Changing a minibinder for a staphylococcal metal-dependent regulator

The target is a metal-dependent transcriptional regulator from Staphylococcus.

Target sequence: MITDAQKKYLKIIFQLGGDIELVSNKMLSKKLGAAPPSISQMLDRLTEAGFVKSEHYRGVMLTKKGLTYTIEMTNNHEIIKAFFIKVLKVLLQSKKI

Starting binder sequence: SAKVTAEEIEEAKEMARQAAEEGVDEELALKYAIRMFGLLSEIDQTEDKEERTKIFEKLVDLRDEFLKDVEAEQ

The predicted pose of the binder on its target:
Amino acid sequence: MITDAQKKYLKIIFQLGGDIELVSNKMLSKKLGAAPPSISQMLDRLTEAGFVKSEHYRGVMLTKKGLTYTIEMTNNHEIIKAFFIKVLKVLLQSKKI
Amino acid sequence: SAKVTAEEIEEAKEMARQAAEEGVDEELALKYAIRMFGLLSEIDQTEDKEERTKIFEKLVDLRDEFLKDVEAEQ
């Protein structure tokens, strides 16, 4: 069961690119306006529920479960556009000299 | 049963043209855009919540497959 607070965190992680790259606690603290202990507690709950995974205190990414739940809350048009925009961003980054 | 509308096909074509401007193979991008619209149409025609979630999982898998194919072209 996903609470409204958990849904808000998942959406923000997705907006910050957390389906393809790590999102730091600092980025989340800035975006949510929440203190670091509150961020850490919520991320622990999301991790226990299988919605995110963390990498050694560097940040979190959405799991497949987490991304699936997040896009269920997103309208169809936004899903398609977001998926294509993010693929294009990965391609643009790979074009570095 | 799961149909992509003519409007969605035109939208997919425009997305593919934009992807091609960034160096993605236009035919590849079009193929994946149409497949994504098809899965969303299937979701719209599915009432069982567990089955809808499974189709959303396929959509995530499809995005990952698209990214992998685009990277392989590099």
């Amino acid at each position: 069961m996903i609470t409204d607070a958990q849904k808000k965190y998942l959406k923000i992680i997705f907006q910050l690119g957390g389906d393809i790259e790590l999102v730091s606690n600092k980025m989340l603290s800035k975006k949510l306006g929440a203190a670091p202990p509150s961020i850490s507690q919520m991320l622990d709950r999301l991790t226990e529920a299988g919605f995110v995974k963390s990498e050694h205190y560097r940040g979190v990414m959405l799991t497949k479960k987490g991304l699936t739940y997040t896009i269920e809350m997103t309208n169809n048009h936004e899903i398609i556009k977001a998926f294509f925009i993010k693929v294009l961003k990965v391609l643009l980054q790979s074009k570095k000299i | 049963s799961a149909k992509v509308t003519a409007e969605e096909i035109e939208e997919a074509k425009e997305m593919a043209r934009q992807a091609a401007e960034e160096g993605v193979d236009e035919e590849l991008a079009l193929k994946y855009a149409i497949r994504m619209f098809g899965l969303l149409s299937e979701i719209d025609q599915t009432e069982d919540k567990e089955e809808r979630t499974k189709i959303f999982e396929k959509l995530v898998d499809l995005r990952d497959e698209f990214l992998k194919d685009v990277e392989a072209e590099q």

All structures and binding effects described here are predicted by computer, and none has been measured in a laboratory.

Q: The starting binder is our first parent, the best design so far, and it cannot be placed reliably on the target. What happens with E57L/Q74N, which removes a charge from its third helix and shortens its last side chain?

A: The modelled interaction gets weaker, so the parent stays. The variant has no dependable placement either, which leaves no contacts to explain the loss.

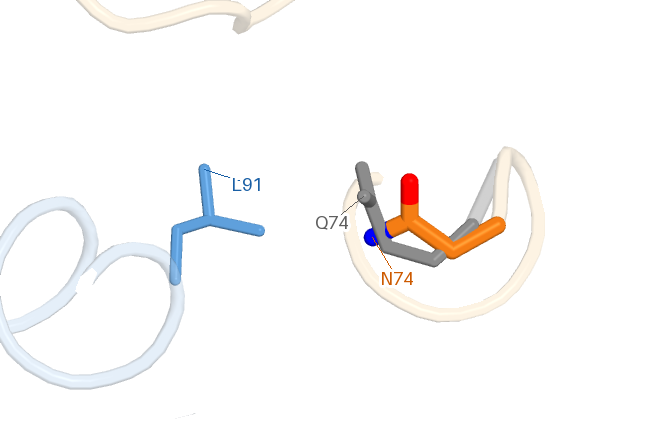
Q74N near target Leu91, with the old binder laid onto the new pose, the old side chain in gray, the new one in orange and target residues in blue. Dashes in these pictures mark polar contacts in a single prediction; the text follows the consensus of the predictions, so the two can differ.

Q: Binder Gly23 lies in a loop and has no contacts we can assign. How does G23I, with its branched hydrophobic side chain, fare?

A: It weakens the modelled interaction and is dropped. The placement remains uncertain. Glycine allows backbone shapes that isoleucine resists, so the loop may be strained.

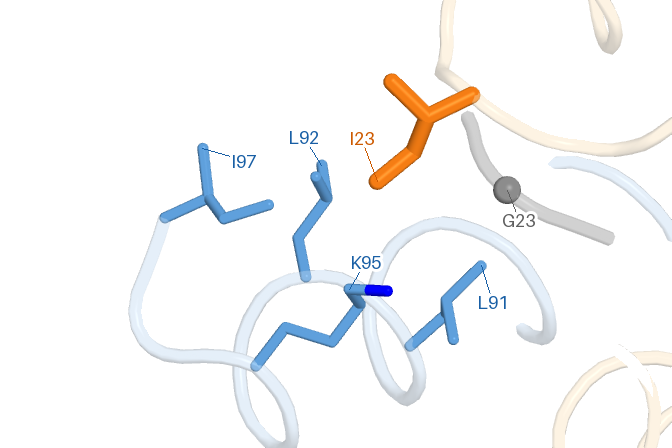
G23I with target Leu91, Leu92, Lys95 and Ile97.

Q: E22Q/A29V/F56T alters the binder's first, second and third helices respectively, at positions with no established contacts. What follows?

A: The modelled interaction gets much stronger, and this variant becomes the parent. The binder now has a credible pose. Its Gln22 rests against target Leu92, and its Thr56 meets target Thr68, Ile71 and Glu72, while its Val29 makes no lasting contact. Small, partly polar threonine may suit that mixed patch better than phenylalanine, but the three changes share the credit.

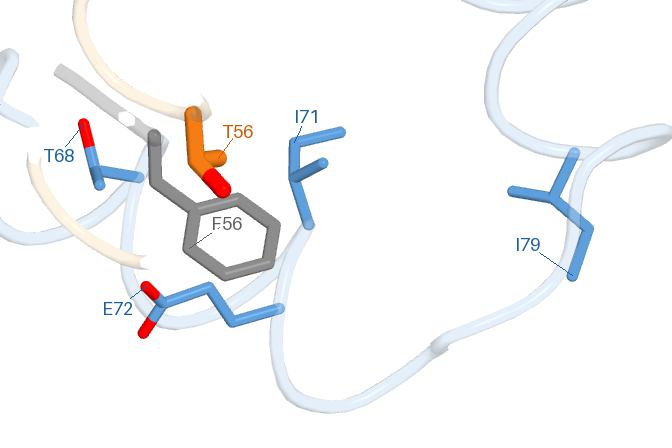
F56T with target Thr68, Ile71, Glu72 and Ile79.

Q: Binder Gln22 touches target Leu92. On the binder's third helix, Lys49 forms a salt bridge with target Glu72, and Glu57 lies against target Lys64 and Thr68. What does Q22E/K49E/E57L do?

A: The result is a weaker modelled interaction, and the parent is kept. The pose shifts. Binder Glu22 touches target Leu88 and makes a backbone hydrogen bond to target Lys95, binder Glu49 has no stable partner, and binder Leu57 keeps only target Lys64. Hydrophobic contacts from binder Met15, Val24 and Tyr32 to the target are lost, although Met15 finds target Ile80. The missing salt bridge is one plausible cause among several.

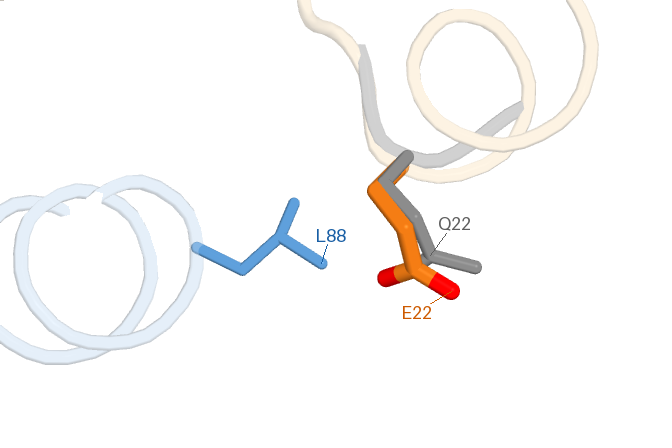
Q22E with target Leu88, the old binder laid onto the new pose.

Q: What about K49E alone, reversing the binder charge that pairs with target Glu72?

A: The modelled interaction gets much weaker, so lysine stays. Binder Glu49 holds no steady contact, probably because it repels target Glu72. Despite a few new contacts elsewhere, binder Met36 and Phe37 leave target Lys81, and binder Asp44 loses its hydrogen bond to target His77. Why the previous combination suffers less is unclear.

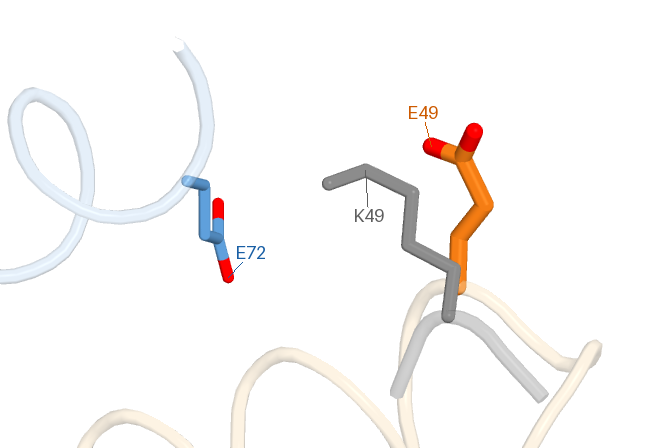
K49E with target Glu72.

Q: Phe66, on the binder's third helix, sits against target Phe84 and Leu88. What comes of adding a hydroxyl through F66Y?

A: This makes the modelled interaction weaker and is not kept. Binder Tyr66 retains target Leu88 but loses Phe84. Binder Tyr32 and Val24 also lose their contacts with this patch, while binder Leu59 gains one. A polar hydroxyl probably fits poorly among these nonpolar side chains.

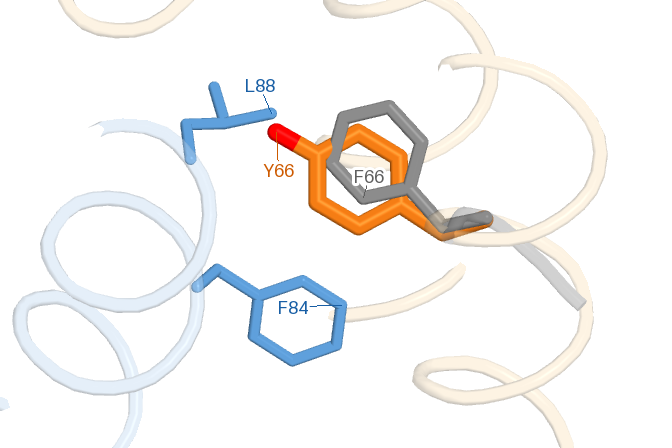
F66Y with target Phe84 and Leu88.

Q: Met36, on the binder's second helix, contacts target Lys81 and Phe84. Which way does M36L move things?

A: The modelled interaction gets stronger, giving a new parent. Binder Leu36 keeps both partners, while binder Leu40 now reaches target Lys81 and binder Leu59 reaches target Phe83. Leucine is similar in size to methionine but less flexible, and it may help its neighbours settle against the target.

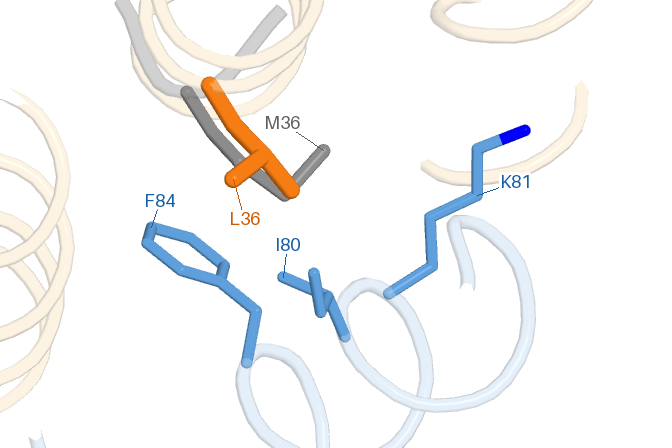
M36L with target Ile80, Lys81 and Phe84.

Q: Binder Ala19, on the first helix, only grazes target Ile85 and Leu88, and binder Val24, in the following loop, touches target Leu88. What if A19I/V24Y enlarges both?

A: Together they strengthen the modelled interaction, and both pass into the parent. Binder Ile19 sits against target Ile85, binder Tyr24 against target Leu88, and binder Leu67 gains target Val90. Fuller coverage of this hydrophobic surface is the likely reason, though neither change is tested alone.

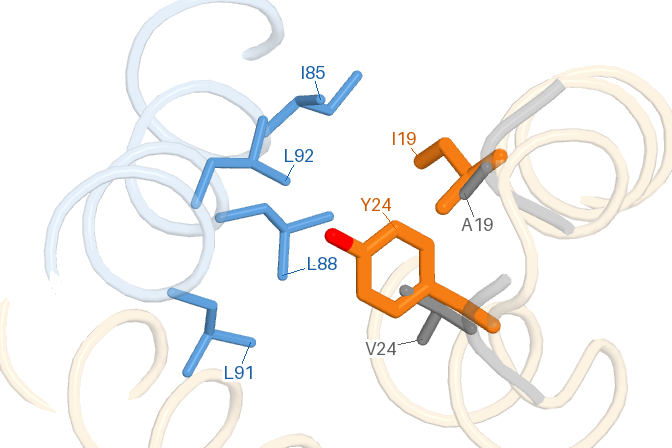
A19I/V24Y with target Ile85, Leu88, Leu91 and Leu92.

Q: On the binder's third helix, Glu57 contacts target Lys64 and Thr68, and Leu67 contacts target Val87, Val90 and Leu91. What should we expect from E57G/L67V?

A: The modelled interaction becomes much weaker, and the parent stands. Binder Gly57 scarcely reaches its former partners, binder Val67 loses target Val90, and binder Phe66 loses target Val87. New contacts with target Leu88 do not compensate. Shorter side chains probably leave gaps, and glycine may also destabilize the helix.

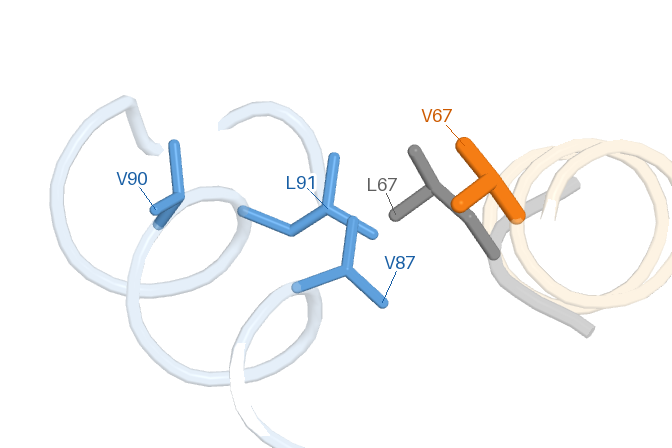
L67V with target Val87, Val90 and Leu91.

Q: Binder Tyr24 touches target Leu88, and binder Thr56 now touches target Thr68 and Ile71. What happens when Y24V/T56F restores the starting residues?

A: The modelled interaction weakens, so neither change is kept. The pose shifts, putting binder Val24 on target Leu91 and binder Phe56 on target Ile71 and Glu72. The start of the binder chain gains hydrogen bonds, but its Glu11 loses a salt bridge to target Lys81 and its Ile19 leaves target Ile85. The bulky ring may displace the binder, although the loop change could also contribute.

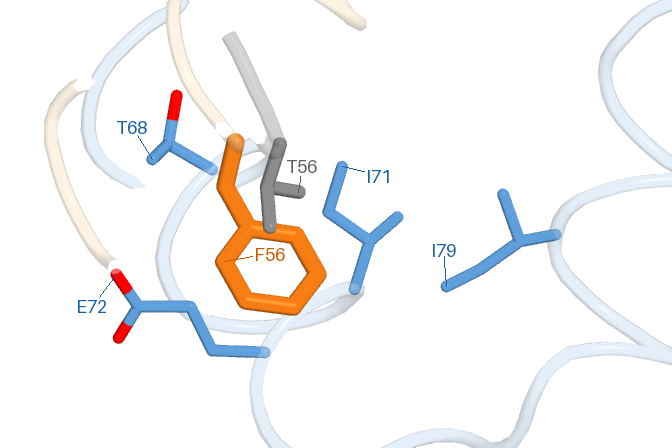
T56F with target Thr68, Ile71, Glu72 and Ile79.

Q: Binder Leu36 contacts target Lys81 and Phe84. Binder Arg63, on the third helix, forms a salt bridge with target Asp19, hydrogen bonds to the backbones of target Asp19 and Phe83, and lies along target Phe83, Phe84 and Val87. How does L36M/R63A fare?

A: The modelled interaction gets far weaker, and the variant is set aside. It no longer has a reliable pose. Earlier parents dock with methionine at binder position 36, so suspicion falls mainly on R63A, since alanine cannot replace arginine's charge, hydrogen bonds or reach. That change is not isolated, however.

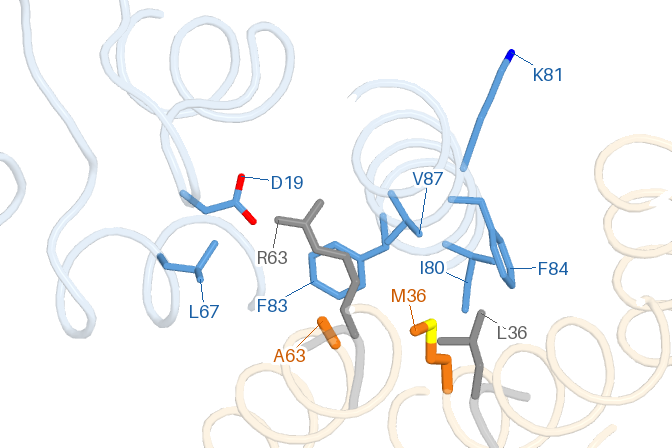
L36M/R63A with target Asp19, Leu67, Ile80, Lys81, Phe83, Phe84 and Val87.

Q: In this parent, binder Lys49 only brushes target Glu72, while binder Thr56 sits on target Thr68 and Ile71. What does K49E/T56F bring?

A: It brings a much weaker modelled interaction and is discarded. Binder Glu49 has no lasting contact, binder Phe56 meets target Ile71 and Glu72, and binder Leu67 loses target Val90. Charges can repel without touching, so an acid near target Glu72 may still be costly, and the larger ring may add to that cost.

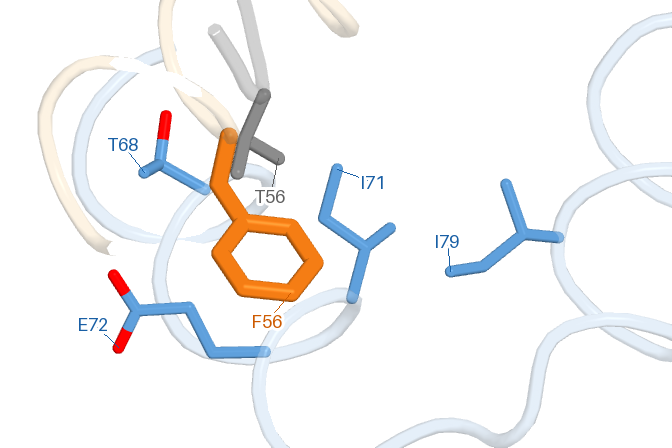
T56F with target Thr68, Ile71, Glu72 and Ile79.

Q: On the binder's third helix, Thr53 hydrogen bonds to target Glu72, and Leu62 touches target Phe84. What if T53H/L62F puts a ring at each position?

A: The modelled interaction weakens sharply, leaving the parent in place. Binder His53 keeps the hydrogen bond and also presses against target Glu72, but binder Phe62 has no steady target contact. Although other contacts appear, binder Ile19, Tyr24 and Tyr32 lose target Ile85, Leu88 and Phe84 respectively. Phenylalanine may disturb the hydrophobic cluster, though histidine cannot be cleared of blame.

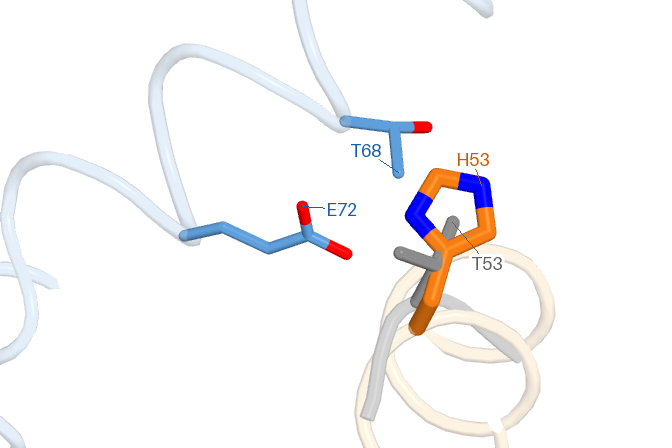
T53H with target Thr68 and Glu72.

Q: Binder Glu11, on the first helix, pairs with target Lys81 but also lies near the like charge of target Glu78. Binder Glu71, on the third helix, touches target Leu91. Where does E11Y/E71F lead?

A: The modelled interaction gets much weaker, and both glutamates stay. The variant cannot be placed with confidence, so its contacts offer no explanation. Losing the salt bridge may outweigh any relief from repulsion, but either change could be responsible.

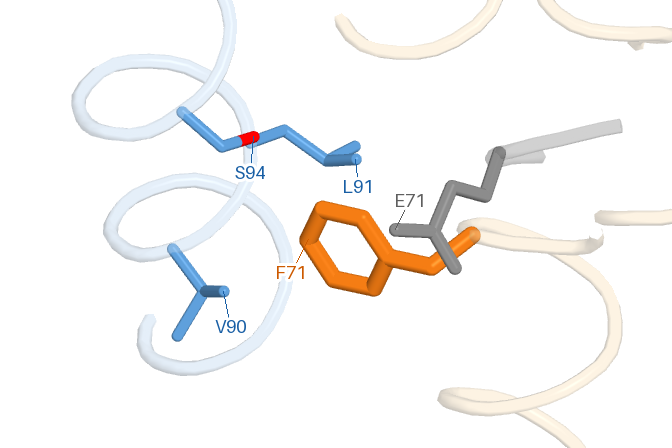
E71F with target Val90, Leu91 and Ser94.

Q: Binder Leu36 rests against target Lys81 and Phe84. What is the effect of an aromatic side chain here, as in L36Y?

A: This single change makes the modelled interaction far weaker, so leucine remains. No trustworthy pose survives. Since methionine and leucine both permit docking, tyrosine is probably too bulky or too polar for the space.

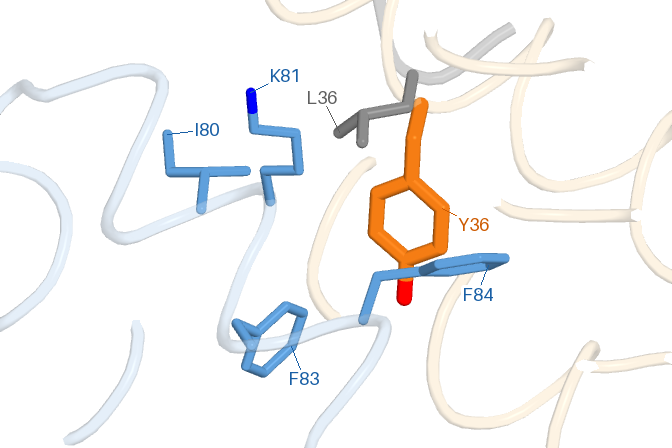
L36Y with target Ile80, Lys81, Phe83 and Phe84.

Q: Binder Leu36 and Leu62 both contact target Phe84, and Leu36 also meets target Lys81. What happens with L36M/L62A?

A: The modelled interaction gets much weaker, and the parent is retained. The binder's placement becomes uncertain. Methionine undoes an earlier gain, and alanine may open a cavity beside target Phe84, but their shares cannot be separated.

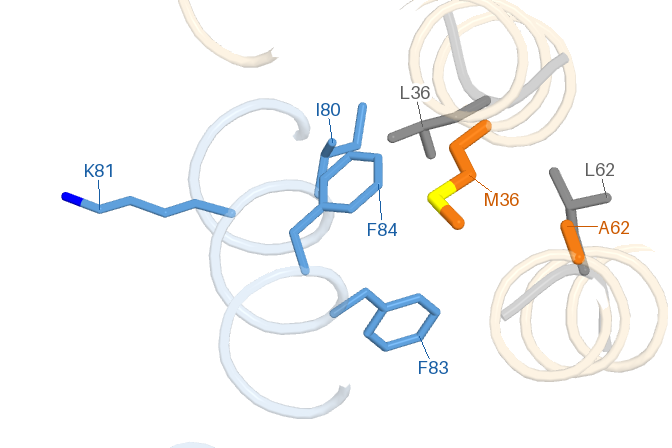
L36M/L62A with target Ile80, Lys81, Phe83 and Phe84.

The best design overall carries A19I/E22Q/V24Y/A29V/M36L/F56T. Its modelled interaction is much stronger than that of the starting binder, and its interface is predicted with confidence.

Final binder sequence: SAKVTAEEIEEAKEMARQIAEQGYDEELVLKYAIRLFGLLSEIDQTEDKEERTKITEKLVDLRDEFLKDVEAEQ

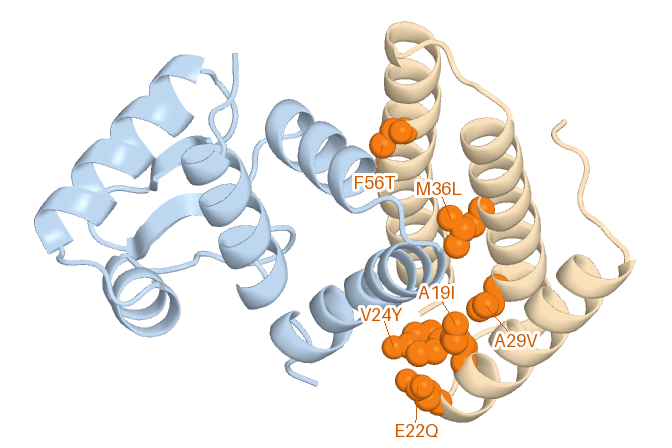
The whole final complex, with the target in pale blue, the binder in pale orange and the side chains that differ from the start as orange spheres.

The predictions favor a binder that covers the target's hydrophobic surface from Ile80 to Leu91 with closely fitting side chains. Around target Phe84, that means binder Tyr32, Leu36, Leu62 and Phe66, with single changes supporting leucine at 36 and phenylalanine at 66. Binder Ile19 and Tyr24, favored as a pair, cover target Ile85 and Leu88, while binder Leu67 spans target Val87, Val90 and Leu91.

Around this core, the predictions favor complementary polar groups: binder Arg63 for target Asp19, binder Glu11 for target Lys81, and binder Lys49 and Thr53 near target Glu72. A small threonine appears to suit binder position 56. Of these, only position 49 is tested alone.

They disfavor a negative charge at binder position 49 and tyrosine at 36 or 66. Isoleucine at 23 also fares poorly in the starting binder. With less certainty, because the changes come in combinations, they argue against shortening binder residues 57, 62, 63 or 67 and against large rings at 11, 53, 56, 62 or 71.